The target, a thioredoxin-like protein from Oryzihumus leptocrescens, had the sequence: MRSDDGRVTVELLVVRDCAHAEAAGIVLAHALAAEGLAPDFEVVLVDTAEQAQARRFVGSPSFVVDGRDLFESPDAVPGVACRVYGTARGLSGLPDESELRLALRAALED

The starting binder was an antibody Fv with the sequences: VH: QVQLVQSGGGVVQPGRSLKLSCLASGYTITGDAMNWVKQRPGRGLEWIGRIQALNGETHYNQDFKDRFTISRDKSKNTLYLQMNSLRPEDTAVYYCARLKGVRIEDWGQGTLVTVSS VL: DIQMTQSPSTLSASVGDRVTITCKASENIINILSWYQQKPGKAPKLLIYGASNLQTGVPSRFSGSGSGTDFTLTISSLQPDDFATYYCGQKYDLPFTFGQGTKVEVK

Modelled complex:
């Protein structure tokens, strides 16, 4: 259930050696703030194949709101791996802030 | 319970070096960033920099990056601040602090450094 | 760098007073602002994050408001334990920066 004060459960899922973990945290905080939400999230380490399967984690970093990946990849196989996002400038380890904001809005409508 | 226990302070002459330590317990240094913060006597807080535990990446306040180095030893769960070419204005209490997401909620007890001729 | 400016620098108040402290950012930081309390000889303690979210364990007489560049910390009814120095800080962009502090002292 969403609250009127913008509180949701937000998680940043990363692997131990993620080169993008810090930048992912920054862009996530900016996107949450821009959408009027508390810029608050937990960083979750995904270290094993079992953890990846349990979370349906398809690569680092992943952005999860209320248990659902903001960038659904139904054909992707869960695993301890890096993730690639398509952006206007090509492939990147992170989504653009604008894409993250759109995904947040879509997740909150459900 | 997260605890950050600091050590390594003291009185030193200008131009000397000092290495501060911050021992973490109650959690493993992993996805969080660890920060150093300076507070001169009777003054406000000044962020020195941080280190990302996952990959060792550092970011520094420009005012400190040429003389101060942040490092960690994962096997000892310990954060370090190497301070070189110390000046009288470096006299301060130095805090280590854990950044979790966007919150700095866990702070060490502080370590006094006095730089005096 | 984003400068954080607090007002007032010192505030004299009595137990029971409503206390208001302001913080201005030199740039839009949306709501990525925290408030800290510090007592002499102690580390800072997080009170408020995201401009208005109360940290666990902090009494409900503390509240925060504002967005963009102008922020306020309010203590609705000052208690003896609340005489301290208060800092705002932003984590919108590097380097992280703090206001110069507001000392709340007994009148």
């Amino acid at each position: 259930m969403r609250s009127d004060d913008g509180r949701v459960t937000v998680e940043l899922l990363v692997v131990r050696d993620c080169a993008h973990a810090e930048a992912a945290g920054i862009v996530l905080a900016h996107a949450l703030a821009a959408e009027g939400l508390a810029p608050d999230f937990e960083v979750v380490l995904v270290d094993t194949a079992e953890q990846a399967q349990a979370r349906r984690f398809v690569g680092s970093p992943s952005f999860v709101v209320d248990g659902r990946d903001l960038f659904e990849s139904p054909d992707a196989v869960p695993g301890v791996a890096c993730r690639v996002y398509g952006t206007a400038r090509g492939l990147s380890g992170l989504p653009d802030e604008s894409e993250l904001r759109l995904a947040l809005r879509a997740a909150l409508e459900d | 319970q997260v605890q950050l226990v600091q050590s390594g302070g003291g009185v030193v002459q200008p131009g000397r070096s000092l290495k501060l330590s911050c021992l973490a317990s109650g959690y493993t240094i992993t996805g969080d960033a660890m920060n150093w913060v300076k507070q001169r006597p009777g003054r406000g807080l000044e962020w020195i920099g941080r280190i990302q535990a996952l990959n060792g990446e550092t970011h520094y306040n420009q005012d400190f990056k040429d003389r101060f180095t942040i490092s960690r030893d994962k096997s000892k769960n310990t954060l370090y601040l190497q301070m070189n070419s110390l000046r009288p204005e470096d006299t301060a209490v130095y805090y280590c602090a854990r950044l979790k997401g966007v919150r700095i909620e866990d702070w060490g007890q502080g370590t006094l450094v006095t730089v005096s001729s | 760098d984003i400068q954080m400016t607090q007002s007032p620098s010192t505030l004299s108040a009595s137990v029971g007073d409503r206390v208001t402290i302001t913080c201005k950012a030199s740039e839009n930081i949306i709501n990525i602002l925290s408030w800290y309390q510090q007592k002499p000889g102690k580390a800072p303690k997080l009170l408020i994050y995201g401009a208005s979210n109360l940290q666990t364990g902090v009494p409900s007489r503390f509240s925060g408001s504002g967005s963009g560049t102008d922020f306020t910390l309010t203590i609705s009814s000052l208690q003896p334990d609340d005489f301290a120095t208060y800092y705002c800080g932003q984590k919108y962009d590097l380097p992280f920066t703090f206001g110069q502090g507001t000392k709340v002292e007994v009148k």

The site comprised a target helix (Ala21 to Ala34), its flanking loops, and strand residues Val14 and Phe41 to Leu45. All structures and binding outcomes described here were predicted computationally, and none was measured. Binder residues are marked HC (heavy chain) or LC (light chain) and numbered sequentially along each chain; unmarked residues belong to the target.

In the starting model, HC Arg50 formed a salt bridge with Glu22, which also hydrogen-bonded to HC His59 and lay near the like-charged HC Glu57. HC Lys100 and HC Arg103 paired with Glu42 and Asp40, respectively. LC Ile30, LC Asn31 and LC Ile32 covered a largely nonpolar patch of Ala29, His30, Ala33, Ala34 and Pro39. Each step was built on, and compared with, the best design so far, termed the reference.

The first step changed HC Gln52 to Asn, HC Leu54 to Tyr and HC Val102 to Leu, and weaker binding was computed. HC Val102 had rested against Pro39, whereas the other two residues had only grazed the target. The variant could not be placed reliably, so the cause remained unresolved, and the starting design was kept.

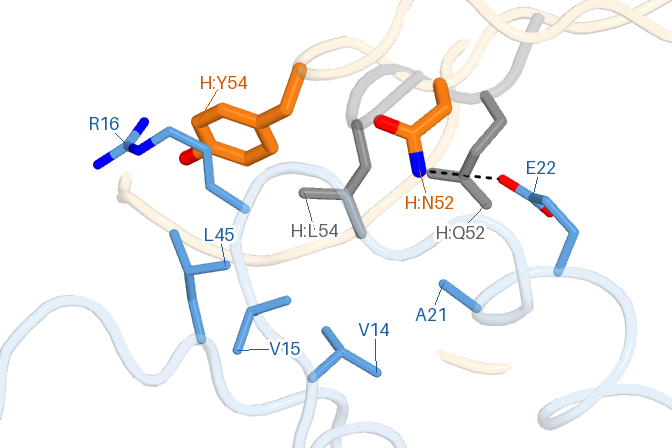
HC Leu54 to Tyr and HC Gln52 to Asn, with old side chains in gray, new ones in orange, and target residues, including Arg16, Glu22 and Leu45, in blue. Each close-up shows one of several predicted models, with close polar atoms joined by dashes; the text follows the consensus of the predictions, so the two can differ.

With HC Gln52 to Asn and LC Lys91 to Tyr, the binder was predicted to bind more tightly. Neither new residue touched the target consistently, although HC Val102 gained packing against Ala29. The benefit may have been indirect and could not be assigned to either replacement. Both entered the reference.

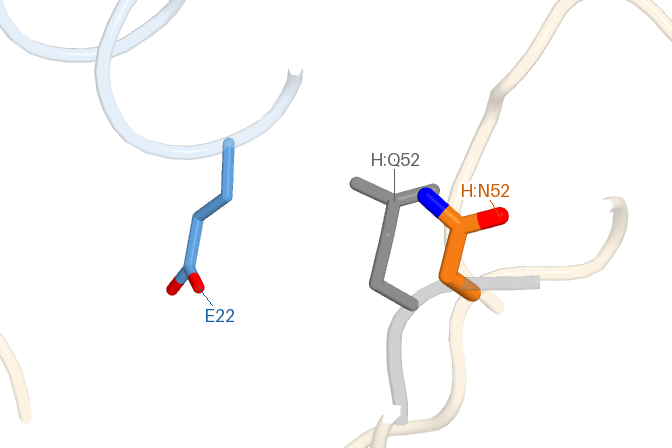
HC Gln52 to Asn beside target Glu22.

Introduced into this reference, LC Asn31 to Met gave a predicted affinity that was severely compromised. The asparagine, in CDR-L1, had lain against Ala33 and Pro39 while hydrogen-bonding to the Leu37 backbone. Methionine is longer and has no side-chain hydrogen-bond donor, which plausibly explained why no credible complex emerged. The asparagine was retained.

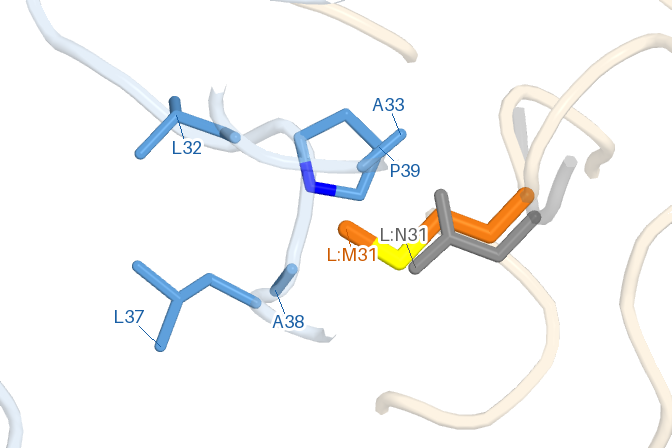
LC Asn31 to Met, overlaid on the reference pose near target Ala33, Leu37 and Pro39.

In the variant combining HC Leu54 to Pro, HC Asn55 to Asp and LC Tyr49 to Asn, modelled recognition was much poorer. HC Leu54 had packed against Arg16 and Leu45, and the framework residue LC Tyr49 had contacted Asp40 and hydrogen-bonded to Arg7. The new arrangement was uncertain, but lost packing, a proline-constrained CDR-H2 or an added negative charge near Asp17 could each have contributed. The variant was discarded.

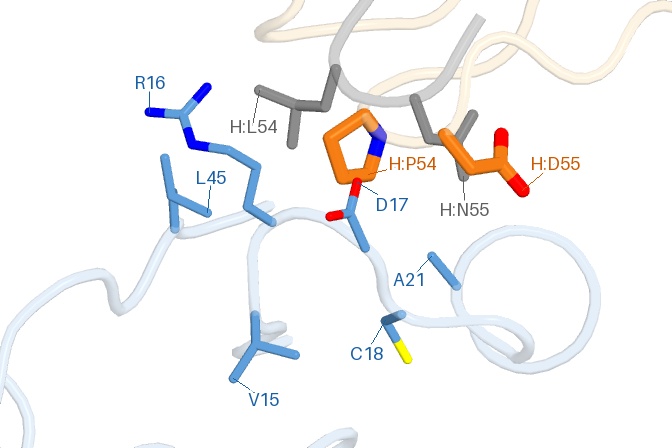
HC Leu54 to Pro and HC Asn55 to Asp, overlaid on the reference pose near target Arg16, Asp17 and Leu45.

For HC Gly101 to Leu with LC Tyr92 to Gln, far weaker binding was computed, and neither was kept. The glycine had lightly touched Phe41, perhaps leaving little room for a side chain. The tyrosine had packed against His30 and bonded to it through its own backbone. Glutamine could in principle preserve that bond but not the aromatic surface, although no dependable structure was available to confirm this.

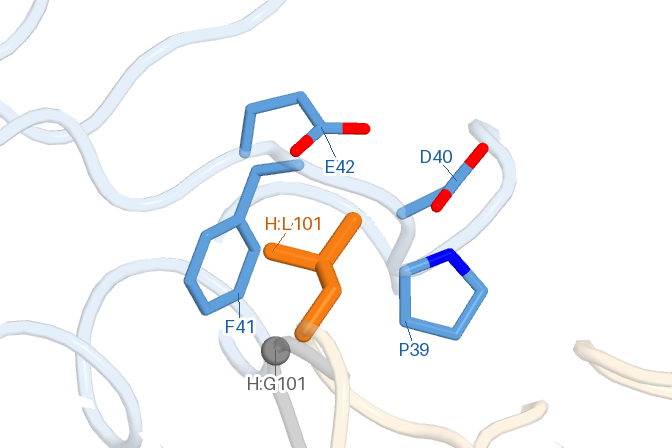
HC Gly101 to Leu, overlaid on the reference pose beside target Pro39 to Glu42.

With HC Leu54 to Tyr alone, the modelled binder appeared to bind about as tightly, and the reference stood. Tyrosine lay against Arg16 and Leu45 as leucine had, and HC Lys100 gained a salt bridge to Asp40. This tolerance cast suspicion on HC Val102 to Leu in the first step, although the backgrounds differed.

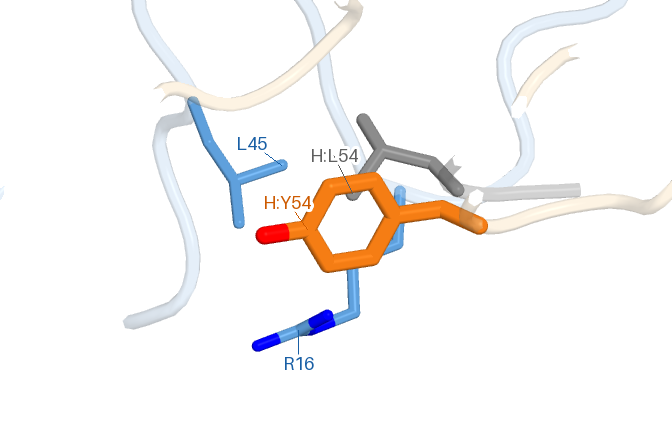
HC Leu54 to Tyr with target Arg16 and Leu45.

Introduced together, HC Lys100 to Tyr, HC Arg103 to Asn and LC Tyr49 to Glu greatly reduced the predicted affinity. All three original residues had bordered Asp40. Removing the arginine's salt bridge while placing a carboxylate nearby probably suited this acidic surface poorly. No trustworthy pose was found, and the reference was unchanged.

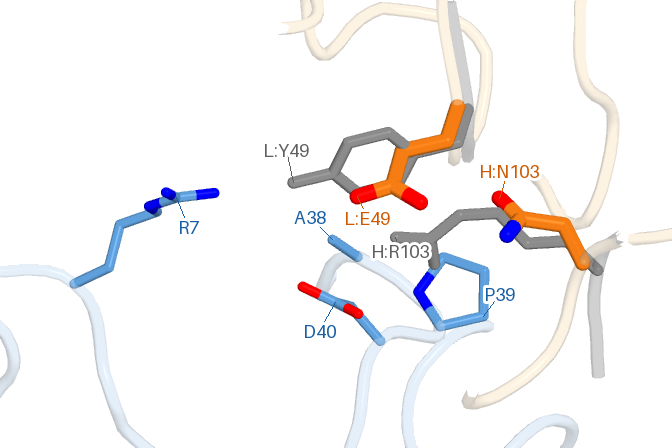
LC Tyr49 to Glu and HC Arg103 to Asn, overlaid on the reference pose near target Arg7 and Asp40.

In the variant carrying LC Ile30 to Gly, LC Asn31 to Lys and LC Ile32 to Gly, predicted recognition was far poorer. LC Ile30 had covered Ala33 and Ala34, and LC Ile32 had spanned Ala29, His30, Ala33 and Pro39. Glycines would be expected to remove this hydrophobic cover and loosen the loop, while the asparagine that bonded to Leu37 was also gone. The variant had no well-defined binding mode and was dropped.

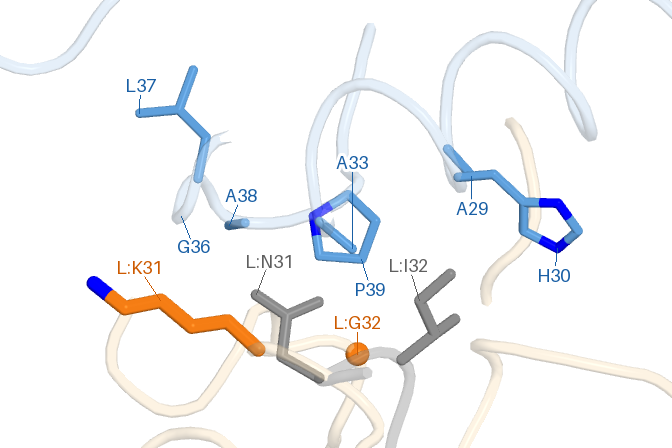
LC Asn31 to Lys and LC Ile32 to Gly near target His30, Ala33, Leu37 and Pro39.

For HC Lys100 to Glu with HC Arg103 to Asn, much weaker binding was computed, and the pair was rejected. These replacements removed the arginine paired with Asp40 and made CDR-H3 more negative opposite Asp40 and Glu42. Repulsion was a reasonable inference, though the complex could not be modelled with confidence.

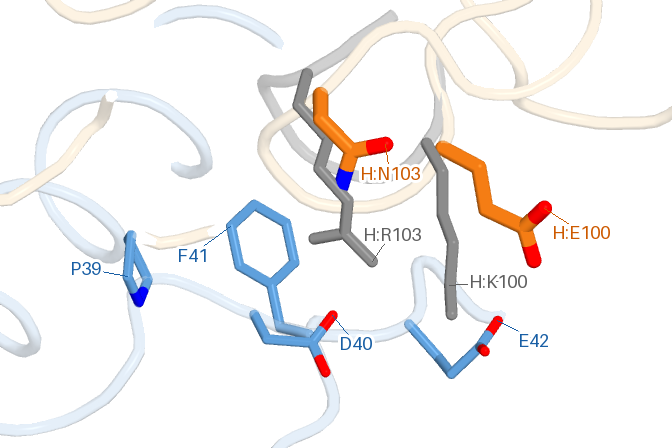
HC Lys100 to Glu and HC Arg103 to Asn, overlaid on the reference pose near target Asp40 and Glu42.

With HC Arg50 to Leu, HC Leu54 to Met and HC Lys100 to Val, the binder was predicted to bind far less tightly. Leucine could not reproduce the salt bridge from HC Arg50 to Glu22, making this a likely cause. Without a reliable structure, however, altered packing at Arg16 and Leu45 or lost charge near Asp40 could not be excluded. None was carried forward.

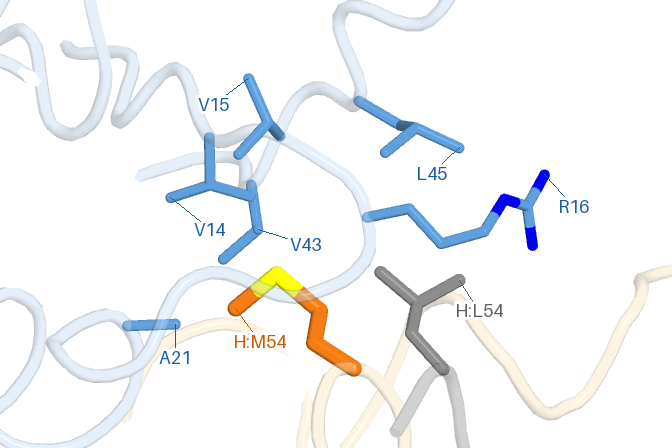
HC Leu54 to Met, overlaid on the reference pose near target Val14, Arg16 and Leu45.

Introduced as a pair, HC Val102 to Gly and LC Ile32 to Tyr compromised the predicted affinity. The valine had packed against Ala29 and Phe41, whereas glycine merely brushed Ile26. The tyrosine met Ile26 and His30 but gave up Ala29, Ala33 and Pro39. The binder shifted, gaining hydrogen bonds to the backbones of Arg16 and Phe41 but losing the HC Arg103 salt bridge and the packing of HC His59 on Glu22 and LC Ile30 on Ala33. Medium-sized aliphatic residues seemed to fit the helix better and were retained.

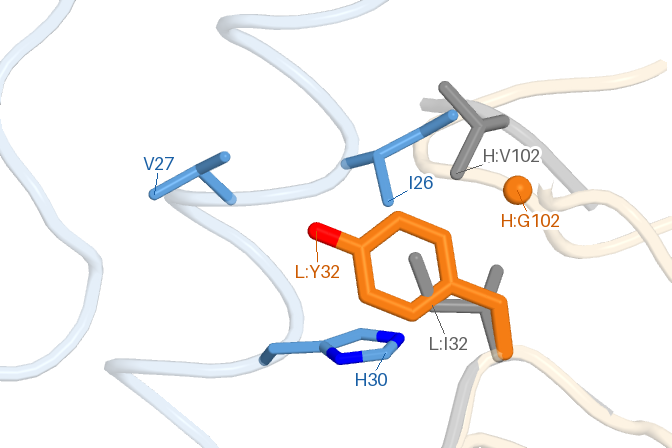
LC Ile32 to Tyr and HC Val102 to Gly near target Ile26, Val27 and His30, with the reference overlaid on the variant's pose.

In the variant with HC Arg50 to Gln and LC Ile32 to Val, computed recognition was much poorer. Glutamine lacked the charge to pair with Glu22, and valine offered less surface to the patch around Ala33. Either loss might have mattered, as no convincing pose was obtained, and both replacements were set aside.

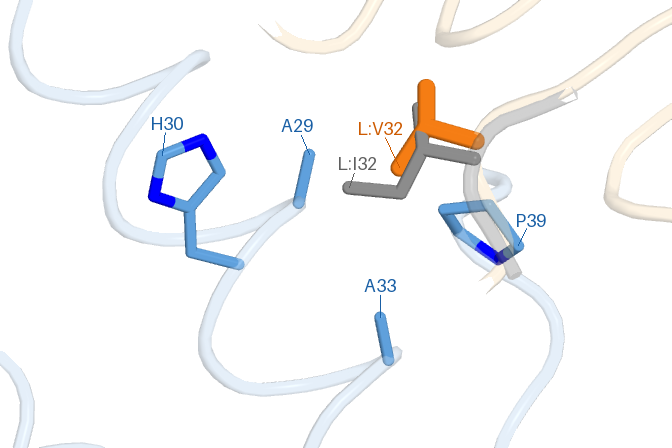
LC Ile32 to Val, overlaid on the reference pose near target Ala29, His30, Ala33 and Pro39.

For HC Ile29 to Trp, tighter binding was computed, and the variant became the reference. This CDR-H1 position made only glancing contact with Leu45 before and after, so the contacts did not explain the gain.

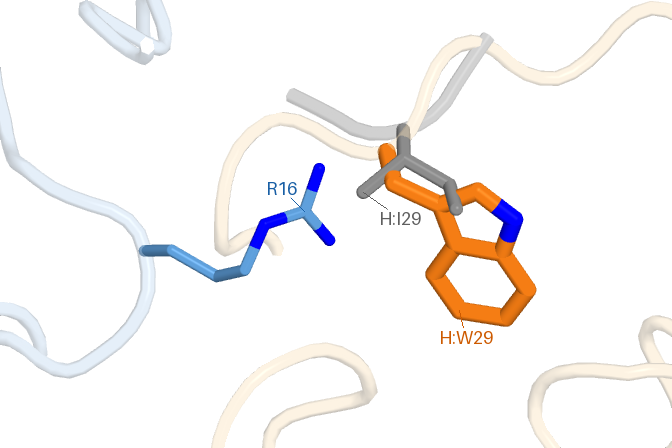
HC Ile29 to Trp with target Arg16.

With HC Gly101 to Arg, LC Ile30 to Phe and LC Ile32 to Asp, the binder was expected to bind far less tightly. Aspartate would have placed a charge on the nonpolar patch that LC Ile32 had covered, while the other replacements added bulk beside Phe41 and Ala33. These explanations remained tentative because the variant could not be positioned securely, and it was not adopted.

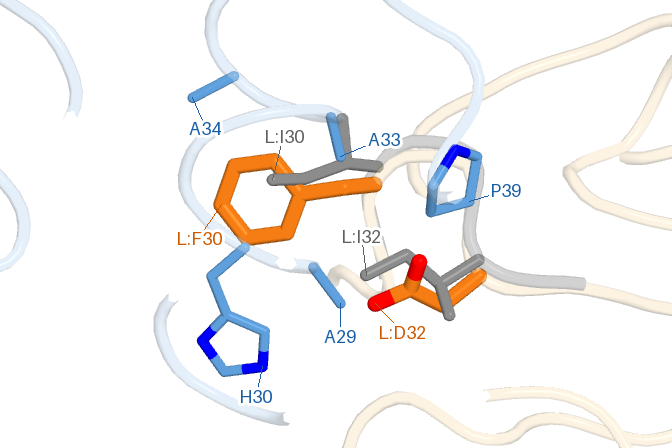
LC Ile32 to Asp and LC Ile30 to Phe, overlaid on the reference pose near target Ala29, Ala33 and Ala34.

Introduced together, HC Glu57 to Asp, HC Lys100 to His and HC Arg103 to His improved the predicted affinity. The shorter HC Asp57 no longer crowded Glu22 with a like charge and only skimmed Ala19. HC His100 hydrogen-bonded to Asp40 and Glu42, whereas the lysine had by then scarcely reached Glu42. HC Gly101 gained a backbone-to-backbone hydrogen bond with Phe41, and LC Ile30 regained contact with Ala34. HC His103 gave up the Asp40 salt bridge, a loss that the other changes presumably outweighed. All three entered the reference, their individual contributions unknown.

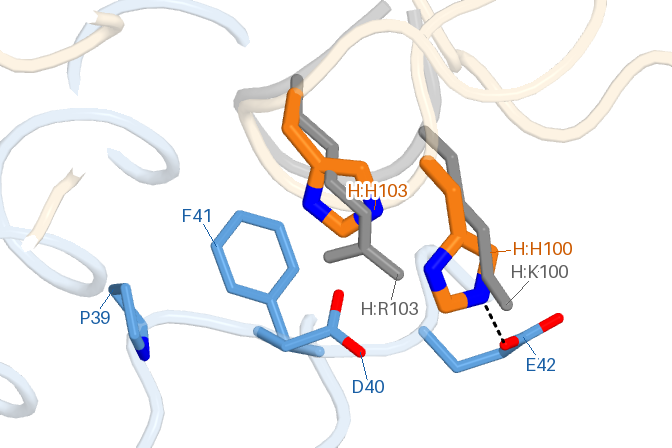
HC Lys100 to His and HC Arg103 to His beside target Pro39 to Glu42.

In the variant with HC Asp32 to Leu, HC Leu54 to Val and LC Asn31 to Lys, modelled recognition was poorer. HC Leu32 still lay against Val43, and HC Val54 kept Arg16 while exchanging Leu45 for Val14. LC Lys31 only grazed Pro39, losing the Ala33 packing and the Leu37 bond. A hydrogen bond from HC Thr30 to the Val43 backbone and the contact of LC Ile30 with Ala34 also disappeared. The methionine result made loss of the asparagine a plausible contributor, and the reference was kept.

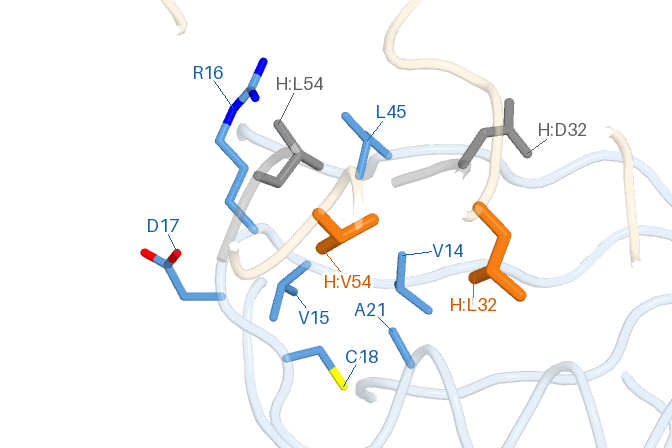
HC Leu54 to Val and HC Asp32 to Leu near target Val14, Arg16 and Leu45.

The best design overall thus carried HC Trp29, HC Asn52, HC Asp57, HC His100, HC His103 and LC Tyr91. It had a confidently modelled interface and was predicted to bind far better than the starting Fv. Its sequences were: VH: QVQLVQSGGGVVQPGRSLKLSCLASGYTWTGDAMNWVKQRPGRGLEWIGRINALNGDTHYNQDFKDRFTISRDKSKNTLYLQMNSLRPEDTAVYYCARLHGVHIEDWGQGTLVTVSS VL: DIQMTQSPSTLSASVGDRVTITCKASENIINILSWYQQKPGKAPKLLIYGASNLQTGVPSRFSGSGSGTDFTLTISSLQPDDFATYYCGQYYDLPFTFGQGTKVEVK

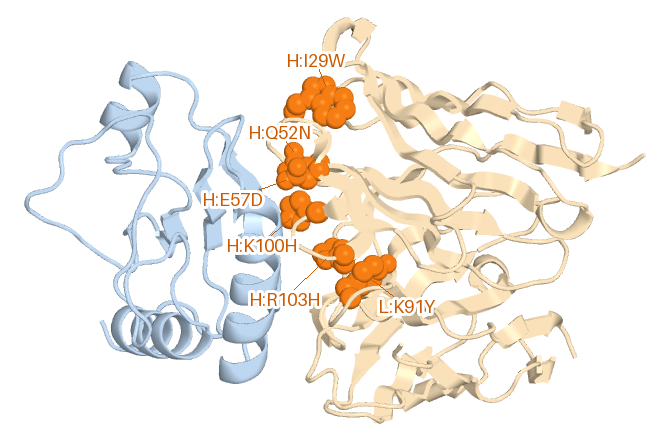
The whole final complex, with the target in pale blue, the binder in pale orange and side chains differing from the start as orange spheres.

On the target helix, the predictions favored aliphatic cover from LC Ile30, LC Ile32 and HC Val102, with LC Tyr92 against His30 and the short amide of LC Asn31 bonded to the Leu37 backbone. Every variant altering these positions fared worse, although only LC Asn31 was tested alone. At Glu22, they favored the positive charge of HC Arg50, supported by HC His59 and by a hydrogen bond from HC Asn52 in the final model, with the shorter acid at HC position 57.

Along the target strand, the preferred design offered hydrogen bonds from HC His100 to Asp40 and Glu42, from HC Gly101 to the Phe41 backbone and from HC Thr30 to the Val43 backbone; a salt bridge from HC position 103 was dispensable in that setting. Leucine or tyrosine served at HC position 54, and tryptophan was favored at HC position 29 for reasons that remained unclear. The predictions argued against combinations that placed acids opposite Asp40 and Glu42, removed the charge of HC Arg50, enlarged HC Gly101, or stripped, enlarged or charged the side chains covering the helix.